Nanobody variants against an RNA 2',3'-cyclic phosphodiesterase

The target was an RNA 2',3'-cyclic phosphodiesterase from the Terrabacteria group. Its site combined an acidic helix with neighboring strands that offered hydrophobic side chains and exposed backbone. All structures and binding changes here were predicted by computation, not observed in experiments.

Target sequence: MRLFVAINFDQNVKDYLSEVQALVRSTAFKGNYTLYDNFHLTLRFLGEFPEGEVDTFCDCLDELACDAKPFTIRIGDINSFNRKDKHIVYVDVTENKEELYKLAKKLNEIIDKTIEVEDKTPFKPHITIGREVVFKNMQTALNVAPYPHPILVNEVSLMLSSRNKHNVLTYTPLYTVRLGEE

Starting nanobody sequence: QVQLVESGGGSVQAGGSLRLSCAASGTTSNLFLVGWFRQAPGKEREGVAALNVVVGLGYYADSVKGRFTVSLDNAKNTVYLQMNSLKPEDTALYYCAAVESVLARWYRPRDYDYWGQGTQVTVSA

The two are predicted to dock like this:
Amino acid sequence: MRLFVAINFDQNVKDYLSEVQALVRSTAFKGNYTLYDNFHLTLRFLGEFPEGEVDTFCDCLDELACDAKPFTIRIGDINSFNRKDKHIVYVDVTENKEELYKLAKKLNEIIDKTIEVEDKTPFKPHITIGREVVFKNMQTALNVAPYPHPILVNEVSLMLSSRNKHNVLTYTPLYTVRLGEE
Amino acid sequence: QVQLVESGGGSVQAGGSLRLSCAASGTTSNLFLVGWFRQAPGKEREGVAALNVVVGLGYYADSVKGRFTVSLDNAKNTVYLQMNSLKPEDTALYYCAAVESVLARWYRPRDYDYWGQGTQVTVSA
């Protein structure tokens, strides 16, 4: 099972992300755009694990829920990571990014003392909205109003990355915890 | 509304097997978990196993891992608990429960919205 740990968003945030994505799409020849239901902020990639190890990660999330408290963030700004002429386009965290670093650090400490995870990719808080994006004009500035509300981060989910019956990449929650619980 | 009906309880000797059934009816398309709970006399109701009905993944208490298996028959809208290598300490009233919220911790009775009436499992030495 291909697993990762993430923060998911409500409909209002996903509607905003979809609107930003539509603007990006209008300025590009092509791209692989994140599905509405797949918008998320990854805290930790885990990689491939057998089903029997899912309970171990559930226990890690239970411990995280006891050790971490809810906080708010704000999102906005469009950024990209360039790979030749193909881009990974994302929405950035504009306020309280340090709280996300603290949360990810706690999560990594709990996981790394409990189970071997090969993926050591450094945490960079971001919300991917498109991959392999090819812009029509590399000089185009995209002006997007930030999301106008603080976003409560109070839930963390263990996610399955799989393909459904139609070969569509799907992210499914396996286990969700609320931060600040006993 | 979801209704749950358990069946398959009974008496067996230690080392035996039983299969419990949980037939679900009503508006079941939004279910996230179908869980199995048990309660022995004088004890708290405890989570035994659960099935994530979206992806077919089972969760298990440490006391039953390797002995119990959850599965789904989509055609019958029924979740099974296969109980192998039964022990006297498995003796309890077994309940089926279901919940729609992805926030539900699979082992917490309070997180479940729908409950069956229970079926008795008795394992003699």

Numbering ran sequentially along each chain. At the start, binder CDR2 lay against target L160, T172 to L174 and the helix, while CDR3 reached target D62, E155, Y175, T176 and E181. Each variant was made from, and compared with, the best design so far, called the parent.

R105F, in CDR3, came out far behind in the prediction. The arginine had formed a salt bridge with target D62 and rested against Y175. With a rigid, uncharged ring in its place, the nanobody could not be positioned reliably, leaving no new contacts to interpret. R105 was kept.

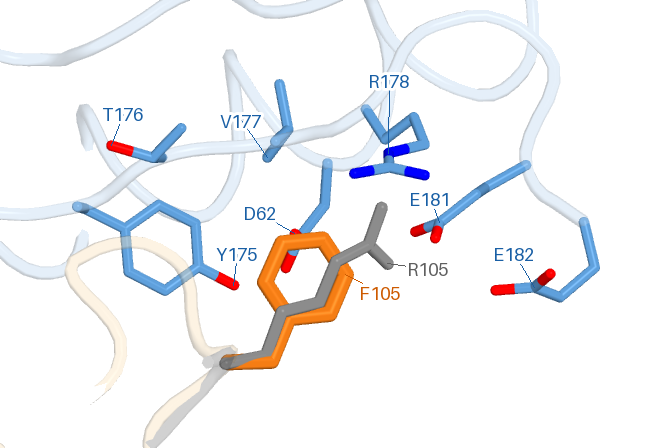
R105F laid onto the parent's pose near target D62 and Y175, with the old side chain gray, the new one orange and target residues blue. Only one of the repeated predictions is pictured each time, with dashes for its possible hydrogen bonds; only those that persist from model to model count as bonds in the text.

F32Y in CDR1 and Y107K in CDR3 together improved predicted binding. The lysine replaced a hydrogen bond to target D62 with a salt bridge to D59, a plausible fit for an acidic helix, while binder residue 32 only grazed the target with either ring. Binder N52 and W106 gained hydrogen bonds to the target strand, though some packing was lost elsewhere. Neither substitution could be credited alone, and both were carried forward.

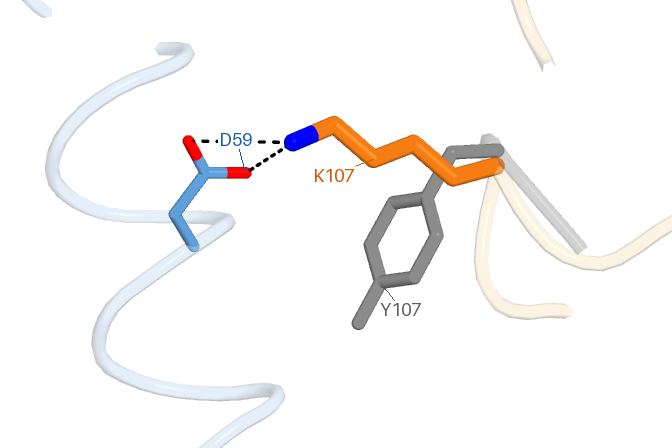
Y107K and target D59, with the earlier binder laid onto the new pose.

Computed binding went down sharply with A104M in CDR3. The alanine had made only marginal contact with target Y175, and the methionine variant had no dependable binding arrangement. There may have been too little room for a longer side chain, and the alanine stayed.

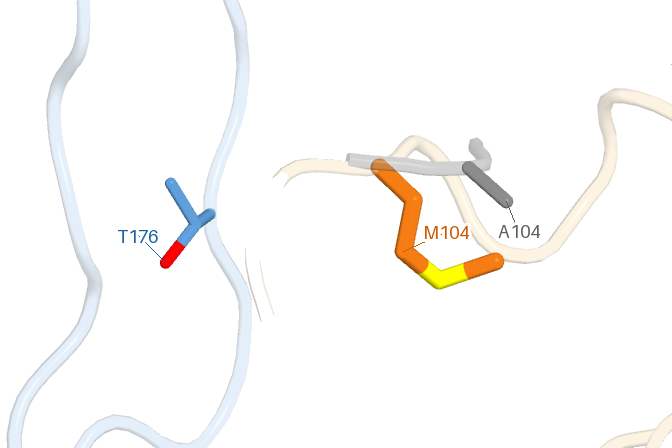
A104M beside target T176.

The CDR2 substitution L57M was computed to be unfavorable and was dropped. Methionine kept the leucine's contacts with target E51, V54 and L174 and also reached M1, so lost contacts did not explain the result. One possibility was the greater cost of holding a flexible, unbranched side chain in place.

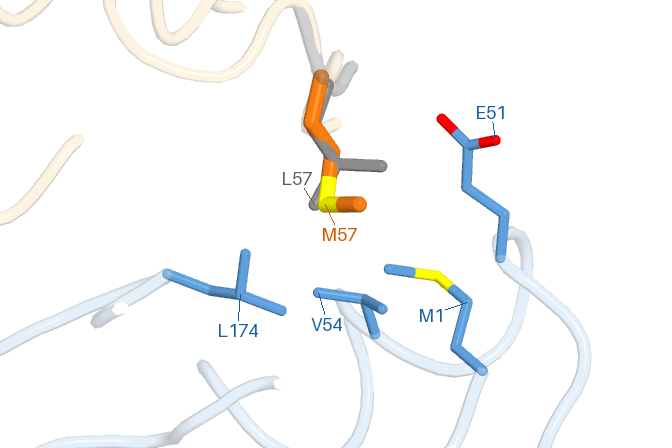
L57M among target M1, E51, V54 and L174.

L103H, in CDR3, came out ahead in the prediction and became the parent. Leucine had simply leaned on target E155 and T176. Histidine stayed against T176, met R178, and hydrogen-bonded to both E155 and R178. A ring able to donate and accept hydrogen bonds probably suited this patch of mixed charge better. The nanobody also shifted, with binder Y32 gaining a hydrogen bond to the target L174 backbone as binder N52 and Y59 lost theirs.

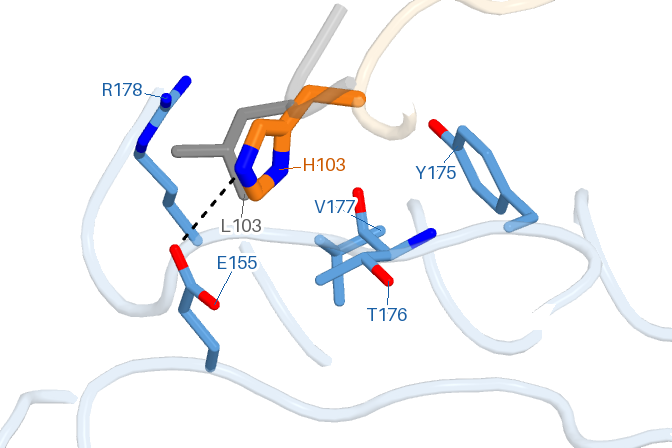
L103H with target E155, T176 and R178.

Predicted binding was essentially unchanged by Y59F in CDR2 combined with V102H in CDR3. Phenylalanine sat against target V54 as tyrosine had. Binder H102 kept the backbone hydrogen bond to target T176 and added another bond there, plus packing with P173 and T176, but binder H103 lost its hydrogen bond to target R178. Gains and losses may have canceled, and neither substitution was kept.

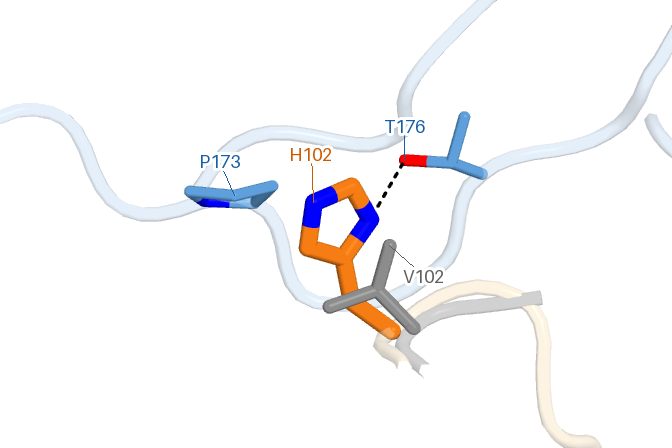
V102H with target P173 and T176.

N52E, in CDR2, was expected to reduce affinity greatly. The asparagine by now only brushed target L174, yet the glutamate variant could not be placed with any certainty. A longer, charged side chain may have been hard to accommodate beside that hydrophobic residue. The parent stood.

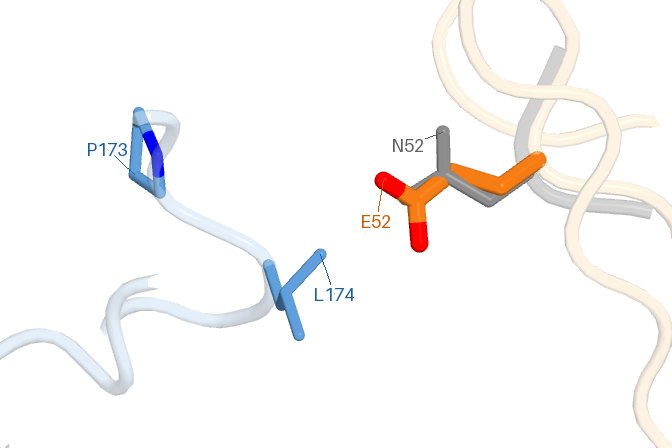
N52E laid onto the parent's pose near target P173 and L174.

With H103E in CDR3, computed binding fell steeply. Histidine had bridged target E155 and R178, whereas glutamate gave no trustworthy model of the complex. Although an acid could in principle pair with R178, it would probably repel E155 and could not normally donate a hydrogen bond to it. H103 was retained.

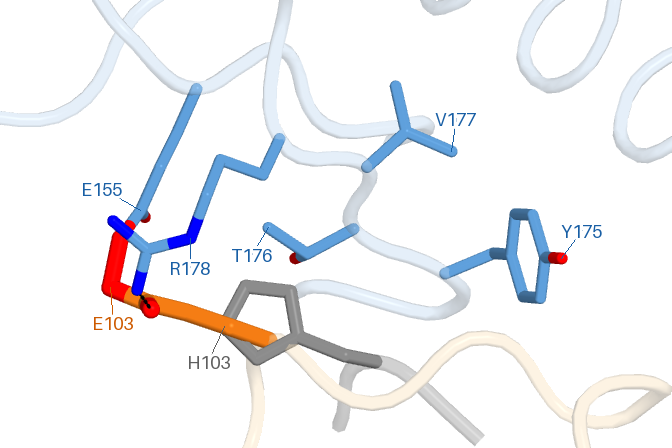
H103E near target E155, T176 and R178.

Y59V, in CDR2, was computed to be strongly unfavorable and was set aside. Tyrosine had lain against target V54, but valine made no lasting contact with the target. Since phenylalanine had been tolerated in a double substitution, the reach or flat shape of a ring seemed to matter more than hydrophobicity alone.

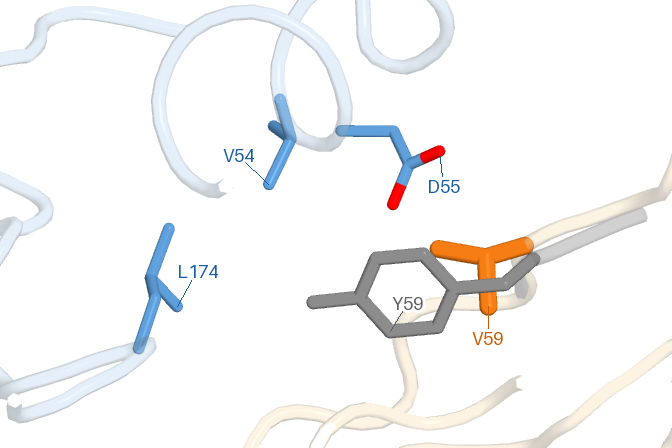
Y59V near target V54, D55 and L174.

R105S in CDR3 came out about level in the prediction. In this parent, the arginine formed salt bridges with target D55, D59 and D62 and lay against C58 and Y175. Serine contacted only Y175, through packing and a hydrogen bond. The nanobody shifted, restoring the bond from binder Y59 to the target L174 backbone while losing those made by binder Y32 and V102. The salt bridges thus appeared replaceable when other contacts formed, but R105 stayed.

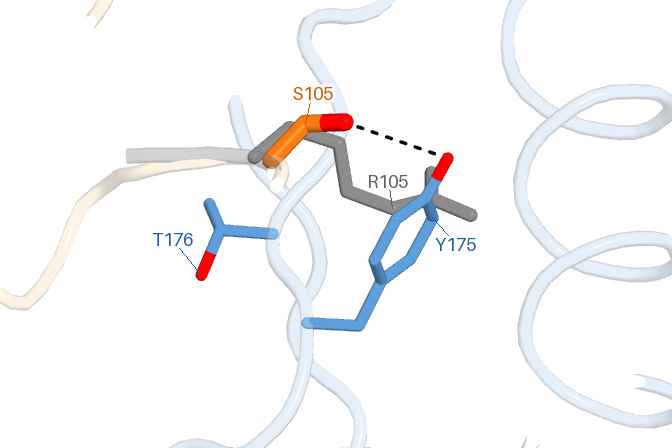
R105S near target Y175 and T176, with the parent laid onto the new pose.

Predicted binding was reduced by G58N in CDR2. Both residues only skimmed target E51, so the contacts offered no explanation. Glycine may have allowed a backbone shape less comfortable for asparagine, and it was kept.

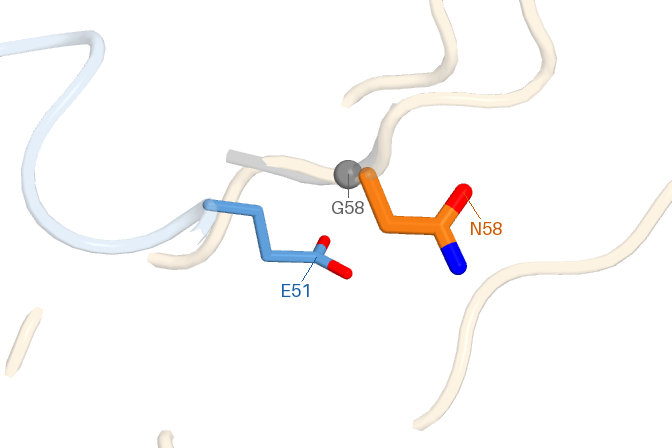
G58N beside target E51.

The CDR3 variant R105G fell far behind the parent in the prediction and was discarded. The arginine's salt bridges to the target helix gave way to a faint contact with target T176, and the nanobody adopted a different pose. Lost charge alone was an unlikely cause, given the serine result. Glycine had no side chain to engage target Y175 and may also have loosened the loop.

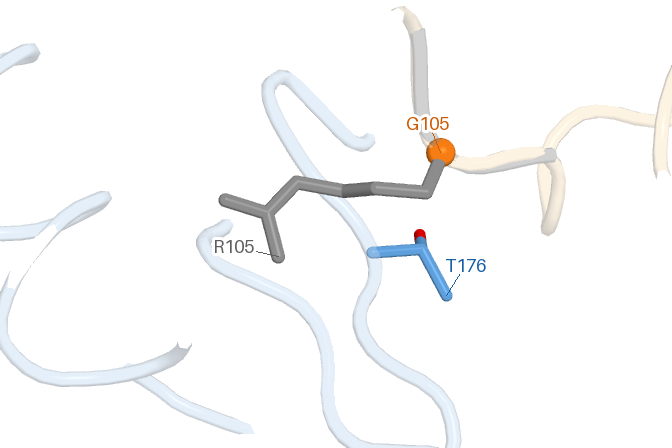
R105G near target T176, with the parent laid onto the new pose.

Y32F, restoring the original CDR1 residue, was expected to enhance affinity and gave the new parent. The ring remained against target L174 but lost its hydrogen bond to that residue's backbone. Binder V55 also lost contact with target L174, and binder K107 lost a salt bridge it had by then formed with target D55. These losses did not explain the gain, though the hydroxyl may not have repaid the cost of leaving water. The result hinted that Y107K had driven the earlier paired improvement, albeit in a different background.

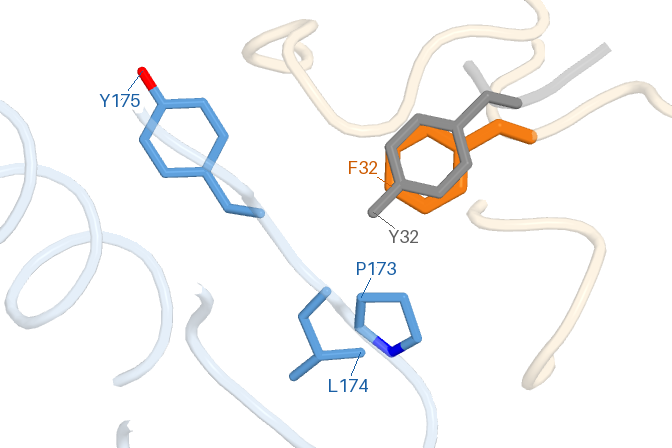
Y32F with target P173, L174 and Y175.

Computed binding held about steady with Y59H in CDR2. Histidine traded the tyrosine's packing against target V54 for a hydrogen bond to target D55. This fitted the idea that several aromatic rings could reach the helix from here, and the parent was unchanged.

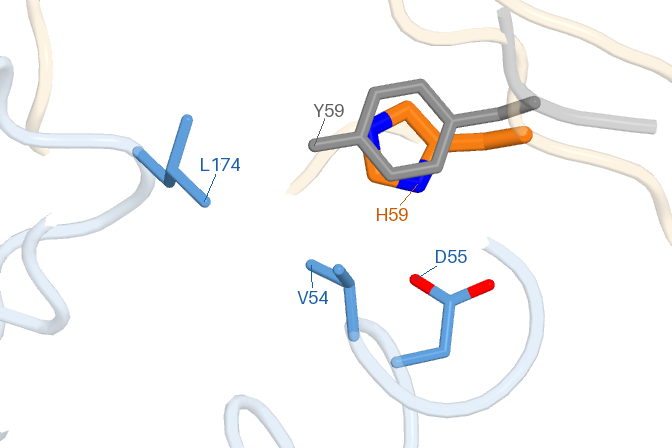
Y59H with target V54, D55 and L174.

At the same position, Y59P came out behind in the prediction and was not kept. Proline lost the contact with target V54 and scarcely reached E51, while binder L57 came away from target M1, E51 and V54. The short, constrained residue may have disturbed its neighbors as well as falling short of the helix.

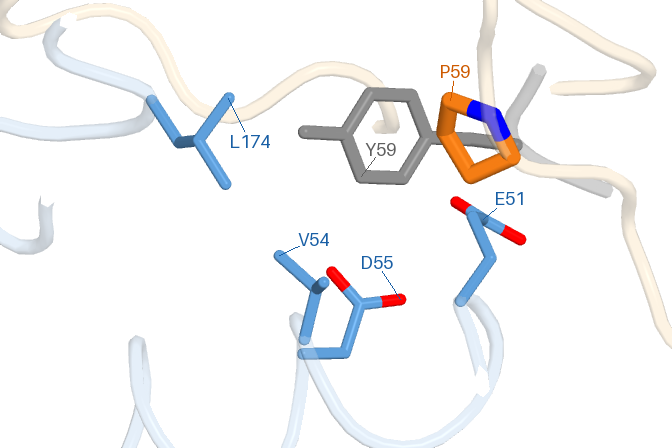
Y59P near target E51, V54, D55 and L174.

V55P, in CDR2, was computed to be roughly neutral. Proline kept the valine's contact with target T172 but not L160, and binder L57 lost its packing against the helix. New polar contacts from binder H103, R105 and K107 may have compensated. Valine remained in the parent.

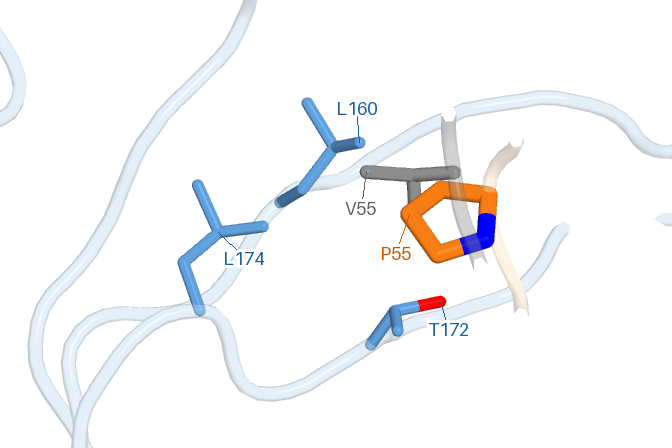
V55P with target L160, T172 and L174.

Predicted binding went down with V55T, which was not adopted. Threonine touched target L160 and T172 just as valine had, and binder K107 regained a salt bridge with target D55, so no lost contact accounted for the drop. Because the two side chains are similar in shape and nonpolar proline was tolerated, the likely cost was a hydroxyl placed in hydrophobic surroundings.

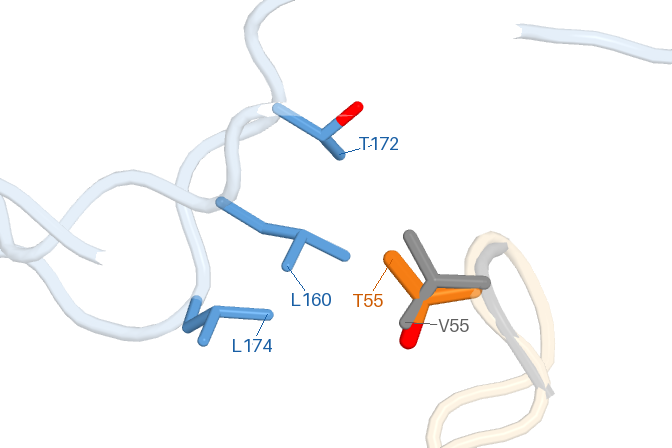
V55T with target L160, T172 and L174.

The best design overall was the parent produced by Y32F. It differed from the start only by L103H and Y107K, came out far ahead of it in the prediction, and had a confidently modelled interface.

Final nanobody sequence: QVQLVESGGGSVQAGGSLRLSCAASGTTSNLFLVGWFRQAPGKEREGVAALNVVVGLGYYADSVKGRFTVSLDNAKNTVYLQMNSLKPEDTALYYCAAVESVHARWKRPRDYDYWGQGTQVTVSA

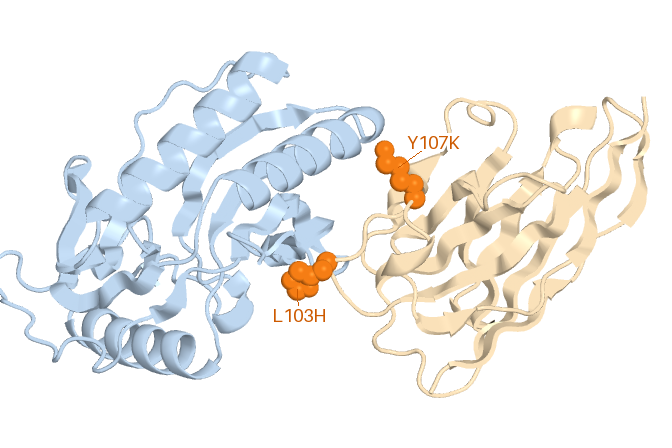
The final complex, with the target pale blue, the binder pale orange and the side chains from L103H and Y107K as orange spheres.

Against this target, the predictions favored a polar CDR3 beside a largely hydrophobic CDR1 and CDR2 surface. In CDR3, histidine at 103 bridged target E155 and R178, and binder V102 paired its backbone with target T176. Binder R105, W106 and R108 engaged the acids of the helix, although serine could stand in at 105. Lysine at 107 suited that acidic surface, but it was never tested alone and held no steady contact in the final model.

On the hydrophobic side, the predictions favored phenylalanine at binder position 32 against target L174, a nonpolar residue at 55 near target L160 and T172, leucine at 57 among target M1, E51, V54 and L174, and an aromatic ring at 59 to reach the helix. In the binder, they disfavored glutamate at 52 or 103, threonine at 55, methionine at 57, valine or proline at 59, and phenylalanine or glycine at 105. They also favored keeping binder G58 and A104 small, even though neither made much contact with the target.